Our target was the Arabidopsis thaliana mitotic checkpoint protein BUB3.3: MSGDRLEFENPIEDAVSRLRFSPQSNNLLVASWDSYLRLYDVESSSLSLELNSQAALLDCCFENESTSFTSGSDGFIRRYDLNAGTVDTIGRHDDISTSIVYSYEKGEVISTGFDEKIKFWDTRQRESLVFSTDAGGAVGCVTVSGNNLVVCVDASMHIYDLRNLDEAFQSYASQVEVPIRCITSVPYSRGYAVGSVDGRVAVDFPNTSCSSEIKYSFRCHPKSRNGRLDGVCINAIEFSPCGSGTFVTGDNEGYVISWNAKSRRRLNELPRYSNSIASLAFDHTGELLAIASSHTYQDAKEKEEAPQVFIHRL

The starting binder was this nanobody, numbered sequentially along its chain: QVQLQESGGGLVQPGGSLRLSCAASGGTFSSYAMSWVRQAPGEGREWVSSISWSGEVTFYADSVRGRFTIARDNVKNTLYLLMDSLKSDDTAVYYCAKHKYNIPYVQFDYWGQGTQVTVSS

The two are predicted to dock like this:
């Protein structure tokens, strides 16, 4: 195991669903199935707050340094005032809400769920729900970059133009050809990297005319290296913000592996963690990597042991 | 306290059909993610099918895909399993179960008593 383990006032008692660094500081959000949203100041190595909610939290995002949101197993979308230490609800999906992201371009929260809806929330309005559209299926994961929203339904990316939501989404089949478990935007292009339930990564460039942006895919664990690692779910994929093309993957066998998307090379492998890698997050500088070693409920072989969060310095 | 009661089992010939029902009480059924699980004689429990609390998402084991249909009626607080093209290896006690956290890929916290399905030629 690599990195410094974080300590919490209320120990994490169930899975970690999502880690997110602030885009402007080393404040780290930790969303958990134990219903707590936790805010940790990594620079000072101190817990800033822990806020209990009434459901398993499945995703989280920052709006800014004082406001964050979660999606939960009860479908509620919750807003957290990080200065006052309070939580309230702003709306609900009609089934579990699996993902939540903030669009700085629109100034809106975007949530998705098993009700096959994408919902847009603007807390500056009297009624927070400002738009809702069909996702074309149950959404498994989401990313937003600039004016593009991508929701993953099975093996497909459903791509929305946030400037023109009245138009139908554009469907793009991923090269992995099996359900997409995680997605992230490539920070230096209009590309996306996805991790599949069967251990593959694809880097795709929907709607590109750039000849240097050629899609590719690979297995994180080559079959000849370790045949029993075939079909190991990729739970997390994240790019370093520094533009070098470095990204990391985290899987159900506890491996954190770094790659370079430009050279297409495997760079480094951290010592194996004791549980699945449920989430990864880079800080805004790329100098820190937050790692959740936690069961995910995606694999029956997982150990339901106390989750751990580590900070690895790069 | 959630209570679950299955019904609709019976004896059927191969190729036949049955509809199982699971009546739920003691909570808010429309918030439950539900599954059917079966246990053949001398075997462990085998997951069959799951459904999200709205009914929008369904999951099936490979052994039953295309033959079984899970459904729910949130007005009647009832879960269903429609079984077509039954085979002798579908013979089992069928249980309905509620998922922990109401998330359909998580373990179960409440179980029904079970209903026997027997497929014999």
């Amino acid at each position: 195991m690599s990195g410094d383990r974080l300590e919490f006032e209320n120990p994490i008692e169930d899975a970690v669903s999502r880690l997110r660094f602030s885009p402007q500081s080393n404040n780290l959000l930790v969303a958990s199935w134990d219903s707590y949203l936790r805010l940790y100041d990594v620079e000072s190595s101190s817990l800033s707050l822990e806020l209990n909610s009434q459901a398993a939290l499945l995703d989280c995002c920052f709006e800014n340094e004082s406001t964050s949101f979660t999606s939960g197993s009860d479908g509620f979308i919750r807003r957290y005032d990080l200065n006052a230490g309070t939580v309230d609800t702003i709306g609900r999906h009609d089934d579990i809400s699996t993902s939540i992201v903030y669009s700085y371009e629109k100034g809106e929260v975007i949530s998705t769920g098993f009700d096959e809806k994408i919902k847009f929330w603007d807390t500056r309005q009297r009624e927070s729900l400002v738009f809702s559209t069909d996702a074309g299926g149950a959404v498994g994961c989401v990313t937003v970059s600039g004016n593009n929203l991508v929701v993953c339904v099975d093996a497909s990316m459903h791509i929305y133009d946030l400037r023109n939501l009245d138009e139908a989404f554009q469907s793009y089949a991923s090269q992995v050809e099996v359900p997409i478990r995680c997605i992230t935007s490539v920070p230096y292009s209009r590309g996306y990297a996805v991790g599949s339930v069967d251990g593959r990564v694809a880097v795709d460039f929907p709607n590109t005319s750039c000849s240097s942006e050629i899609k590719y895919s690979f297995r994180c664990h080559p079959k000849s290296r370790n045949g029993r690692l075939d079909g190991v779910c990729i739970n997390a994929i994240e790019f370093s913000p520094c533009g070098s093309g470095t990204f990391v993957t985290g899987d159900n066998e506890g491996y954190v592996i770094s790659w370079n998307a430009k050279s297409r090379r495997r760079l480094n492998e951290l010592p194996r963690y004791s549980n699945s890698i449920a989430s990864l997050a880079f800080d805004h500088t790329g100098e820190l990597l937050a790692i959740a070693s936690s069961h995910t409920y995606q694999d029956a072989k997982e150990k339901e042991e106390a989750p751990q969060v580590f900070i690895h310095r790069l | 306290q959630v209570q679950l009661q299955e019904s609709g089992g019976g004896l059927v010939q191969p190729g036949g059909s049955l509809r199982l029902s699971c009546a739920a009480s003691g909570g808010t059924f429309s918030s439950y993610a539900m599954s059917w699980v079966r246990q053949a004689p001398g075997e462990g429990r085998e997951w069959v099918s799951s459904i999200s609390w709205s009914g929008e998402v369904t999951f099936y084991a490979d052994s039953v895909r295309g033959r079984f249909t899970i459904a729910r009626d949130n007005v009647k607080n009832t879960l269903y399993l429609l079984m077509d093209s039954l085979k002798s290896d579908d013979t089992a006690v069928y249980y309905c179960a509620k998922h922990k956290y109401n998330i359909p890929y998580v373990q179960f916290d409440y179980w029904g008593q079970g209903t026997q399905v027997t497929v014999s030629s």

All structures and binding effects here were computed rather than measured.

The first mutant carried Q107Y in the binder's CDR3, where the glutamine had only grazed target E304. If the binder took on this mutation, its engagement was predicted to be severely impaired. No reliable pose emerged, so contacts could not explain the loss. The starting design remained the template, the best so far and the base for the next mutant.

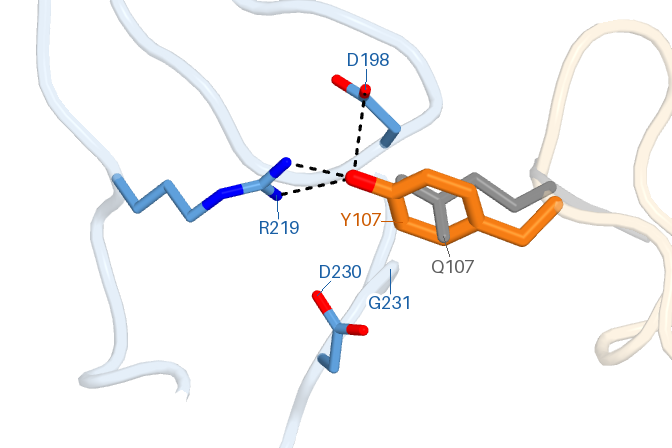
Q107Y near target D198, R219, D230 and G231, with the old binder overlaid on the new pose, the old side chain gray, the new one orange and target residues blue. These views use one predicted model apiece and draw its polar contacts as dashes; the description keeps to bonds found in a majority of the models.

Next came I103V in CDR3, where the isoleucine lay against target W33, L58, S73 and I96. With it adopted, the target was expected to be held far more tightly, and this became the template. Valine kept W33 and I96, and being one carbon smaller, it perhaps let the loop settle more comfortably.

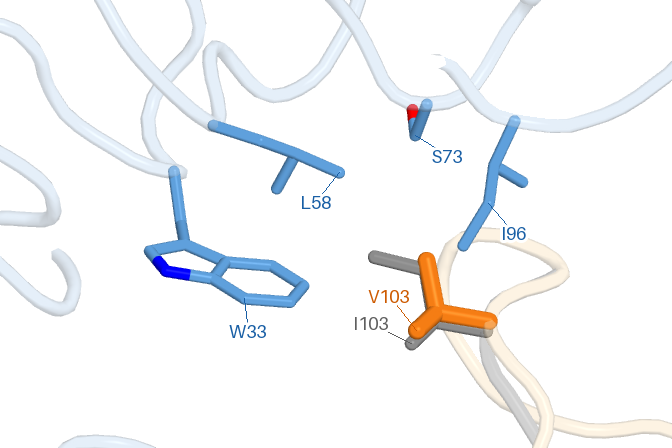
I103V with target W33, L58, S73 and I96.

Further along CDR3, P104W was paired with Y105Q. The proline had rested on target F114, and the tyrosine on W33, F114, Y297 and Q298. Swapped into the template, the pair sharply impaired predicted binding. The binder sat differently, with W104 meeting target W33 and hydrogen bonding to the T296 backbone, and Q105 lying on target V197. Losing either the rigid proline or the aromatic ring could have been responsible.

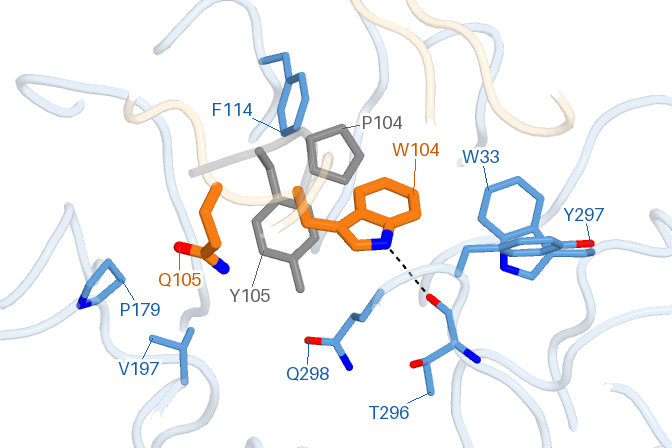
P104W and Y105Q, with the old binder overlaid on the new pose, near target W33, F114, V197 and T296.

Another mutant combined P104L and Q107F, replacing the proline on target F114 and the glutamine that skimmed target Y297 and E304. This variant was predicted to be strongly affinity-lowering. It had no dependable pose, and the two mutations' effects could not be separated.

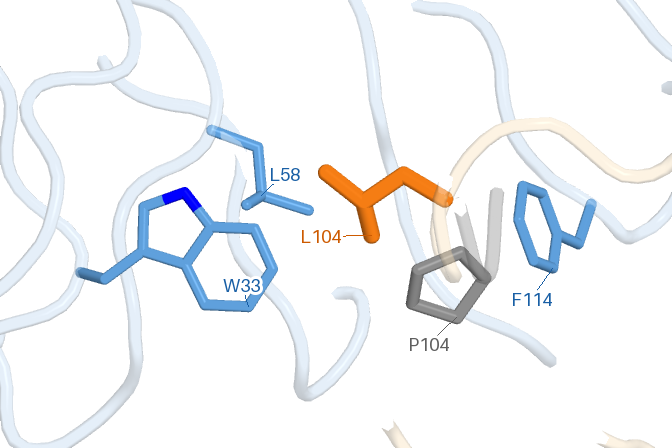
P104L, with the old binder overlaid on the new pose, near target W33, L58 and F114.

Y105M changed only the tyrosine lying across target W33, F114, Y297 and Q298. The modelled interaction suffered. Methionine lost W33 and merely brushed the others, while binder W53 gave up target I96 for contacts with S73 and D74. A flexible chain probably covered this aromatic patch less well than a flat ring.

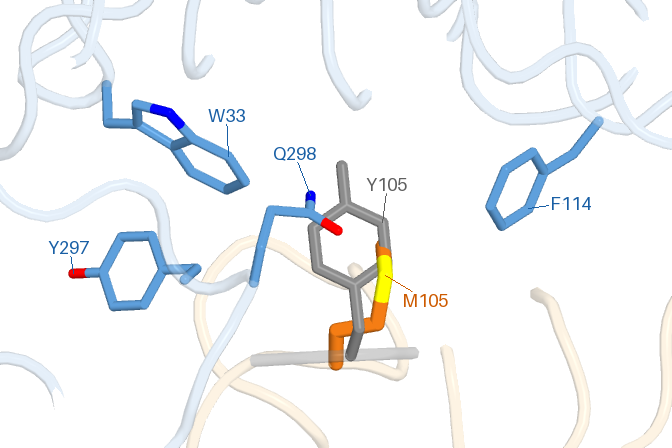
Y105M with target W33, F114, Y297 and Q298.

Then Y105W replaced that same tyrosine, together with E56K in CDR2, where the glutamate had leaned on target D115. Think of this pair as a predicted upgrade to binding, and both entered the template. The tryptophan kept the tyrosine's partners and added target I96, K56 lay against target E116, and binder Q107 gained a hydrogen bond to target E304. A broader ring and a positive charge beside acidic residues both made chemical sense, but neither was tested alone.

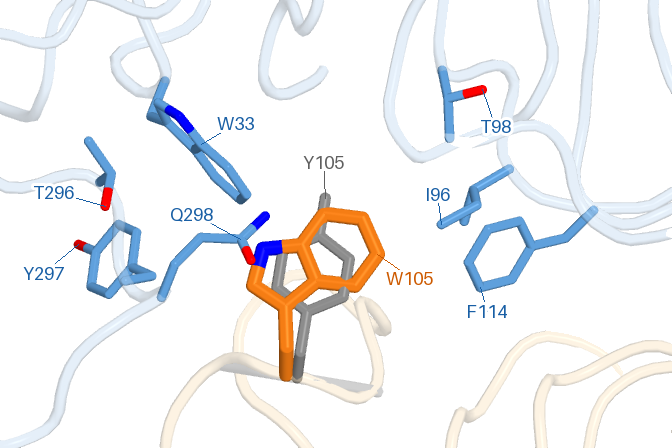
Y105W with target W33, I96, F114, Y297 and Q298.

V57E came with W105Y. The CDR2 valine had touched target F114 and A138, and the tryptophan had covered the patch we just met. If the binder took on both, its engagement was expected to fall steeply. No trustworthy pose was found. A carboxylate on a nonpolar surface may have been costly, though the smaller ring could have contributed.

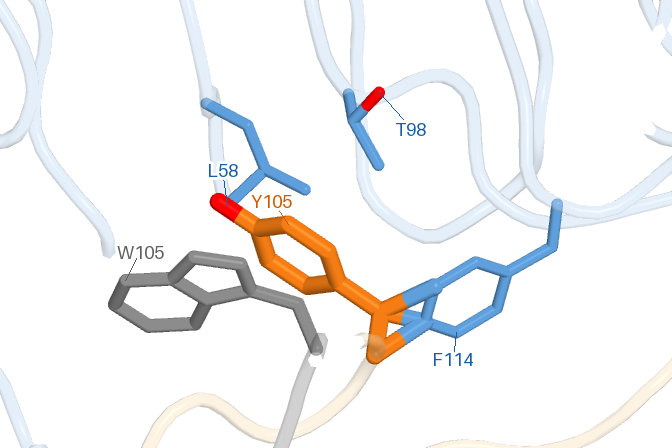
W105Y, with the old binder overlaid on the new pose, near target L58, T98 and F114.

Back in CDR3, K100W replaced a lysine in faint contact with target D14 and Y297. Were it adopted, the target was predicted to be held far more weakly. The binder could not be placed with confidence, so excess bulk and lost charge remained only guesses at the cause.

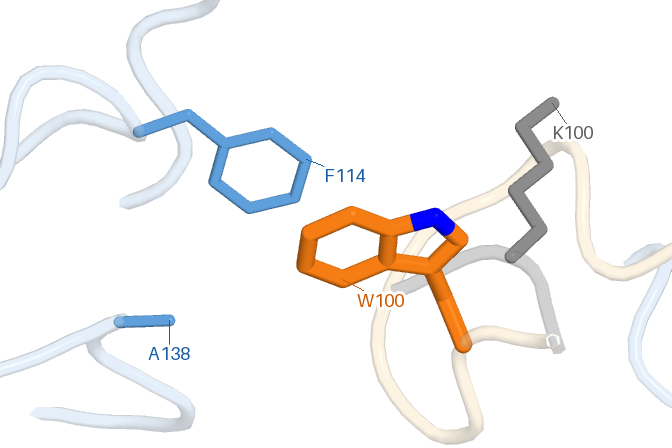
K100W, with the old binder overlaid on the new pose, near target F114 and A138.

S54N altered a CDR2 serine that hydrogen bonded to target D95 through both backbone and side chain. Introduced into the template, it greatly weakened computed binding. The pose was uncertain, but the larger amide plausibly did not fit the close bonding around D95.

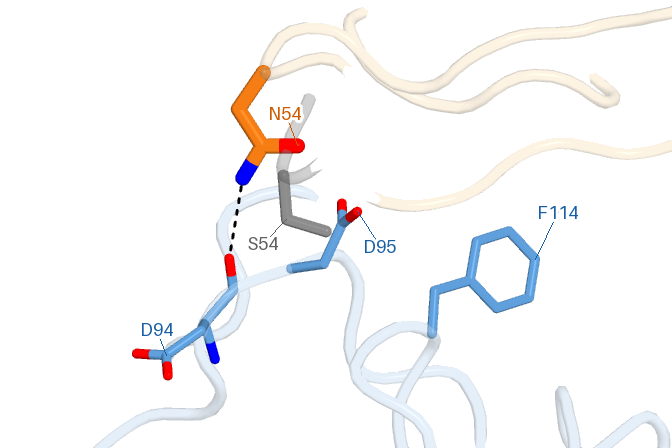
S54N with target D94, D95 and F114.

S54T changed that same partner of target D95, while W105Y replaced the ring spanning target W33, I96, F114, Y297 and Q298. The variant was classed as markedly lowering predicted affinity. Again there was no reliable pose. Threonine retained a hydroxyl, so its added methyl might have crowded the site, although the second mutation left that open.

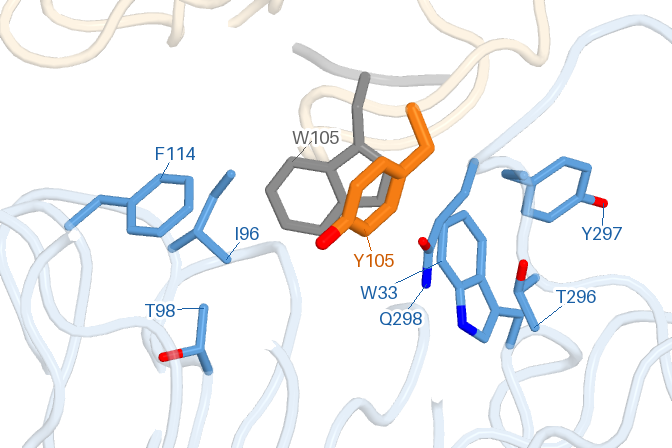
W105Y with target W33, I96, F114, Y297 and Q298.

V106A shortened a CDR3 valine that sat on target W33 and Y297. The modelled interaction benefited, and the mutation joined the template. Alanine kept only W33, and binder Y101 and V103 lost target Y297 and I96, respectively, but binder K100 formed a salt bridge with target D14. The smaller side chain may have let the loop shift to pair those charges.

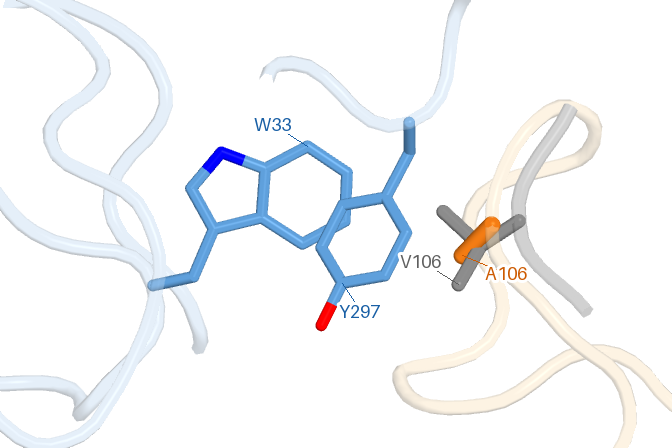
V106A with target W33 and Y297.

Nearby, N102A replaced an asparagine that scarcely reached target I96. Think of this one as a large downgrade to predicted binding. Alanine settled on target S73, while binder V103 lost S73 and binder Y101 lost target A56. Other contacts were gained, so these exchanges did not readily explain so large a drop.

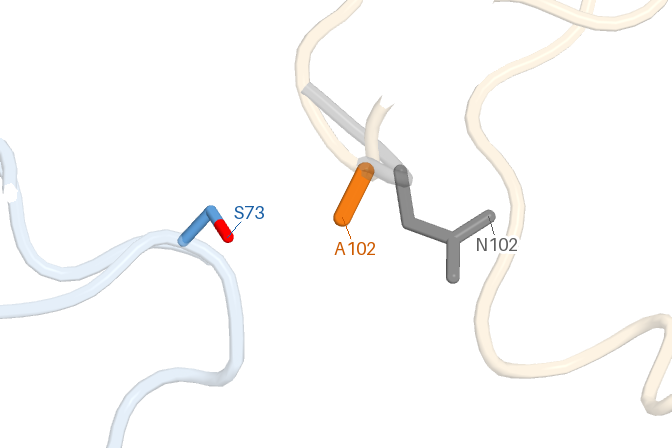
N102A with target S73.

K100H replaced the lysine now paired with target D14. If the binder took on histidine here, its engagement was predicted to be badly impaired. The salt bridge became a hydrogen bond, and binder Y101 lost both its bond to D14 and its contact with target W33. Shorter and mostly uncharged, histidine probably served the aspartate less well.

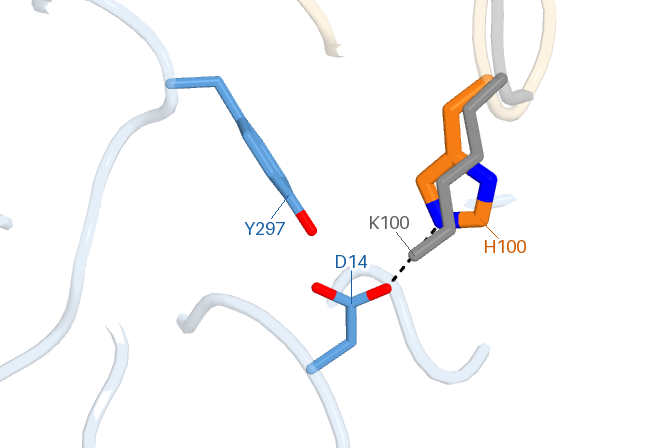
K100H with target D14 and Y297.

N102G removed the asparagine side chain at the fringe of target I96 altogether. With it adopted, the target was expected to be held more tightly, and this became the template. Glycine only brushed target S73 and I96, but binder Y101 gained a backbone hydrogen bond to S73, and binder W53 reached target D74. The K100 salt bridge and a bond from W53 to target D95 were among the losses. Perhaps the loop favored a backbone shape that was easy for glycine, tolerable for asparagine and strained for alanine.

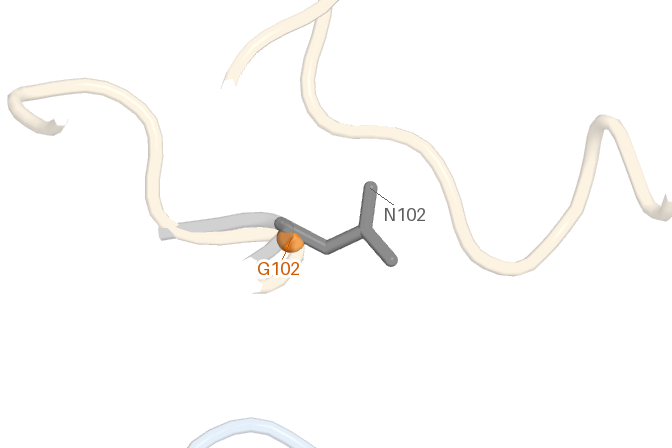
N102G, with no target residue close enough to be drawn.

In CDR2, V57K replaced the valine on target F114 and A138. Swapped into the template, it probably impaired predicted binding, and was not kept. Lysine retained both contacts and added a salt bridge to target D154, but binder K56, V103 and W105 lost target E116, S73 and Q298, respectively. Those losses may have outweighed the new charge pair.

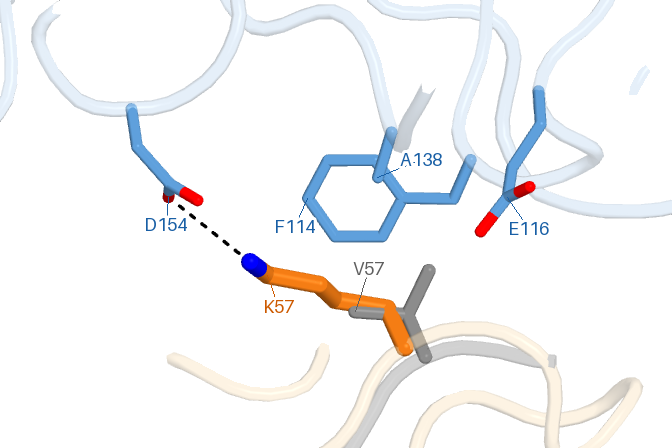
V57K with target F114, E116, A138 and D154.

W53Y was combined with Q107Y. The CDR2 tryptophan had lain on target D74, D94, D95 and I96, hydrogen bonding to S73 and D95, while the glutamine touched target Y297 and bonded to E304. The computed interaction suffered heavily. Y53 bonded to the backbones of target D74 and I96, and Y107 to target D299 and E302, yet binder W105 came off target W33. The new bonds seemingly did not repay the disturbed packing, though neither mutation could be singled out.

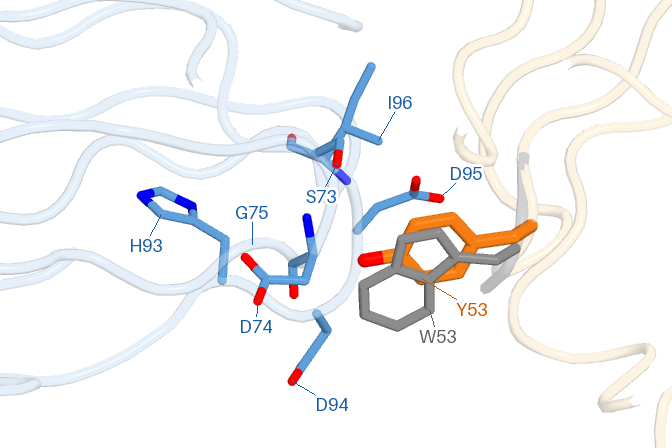
W53Y with target S73, D74, D94, D95 and I96.

The best design overall carried E56K, N102G, I103V, Y105W and V106A, and had a confidently modelled interface with far better predicted binding than the start: QVQLQESGGGLVQPGGSLRLSCAASGGTFSSYAMSWVRQAPGEGREWVSSISWSGKVTFYADSVRGRFTIARDNVKNTLYLLMDSLKSDDTAVYYCAKHKYGVPWAQFDYWGQGTQVTVSS

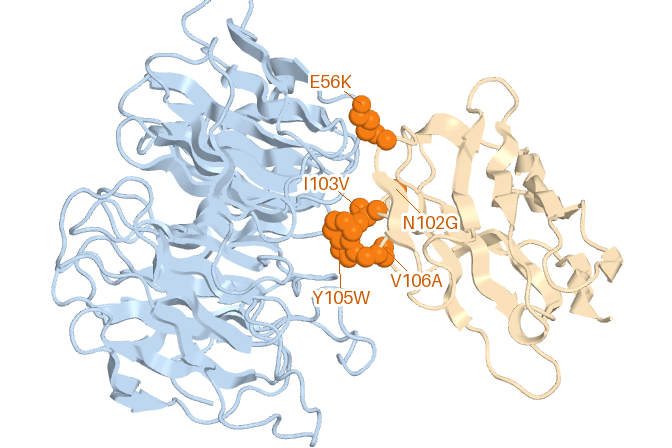
The whole final complex, with the target pale blue, the binder pale orange and side chains that differ from the start as orange spheres.

So what did this target want from a binder? In CDR2, the predictions favored S52, W53 and a small S54 gathered around target D95, with valine at 57 against target F114 and A138. In CDR3, they favored an aromatic ring at 105 across target W33, F114 and Y297, best as tryptophan in company with K56 beside the target's acidic D115 and E116. Around that ring, the best design kept Y101 on target D14 and W33, P104 on target F114, and Q107 on target E304.

The predictions also preferred lysine at binder position 100 and compact residues nearby: glycine at 102, valine at 103 and alanine at 106. They disfavored alanine at 102 and every mutant with a ring at 100 or 107, a larger residue at 54, a replacement for P104 or, less certainly, a charge at 57, although several of these were seen only in pairs. Throughout, how the loops fitted seemed to matter more than adding contacts.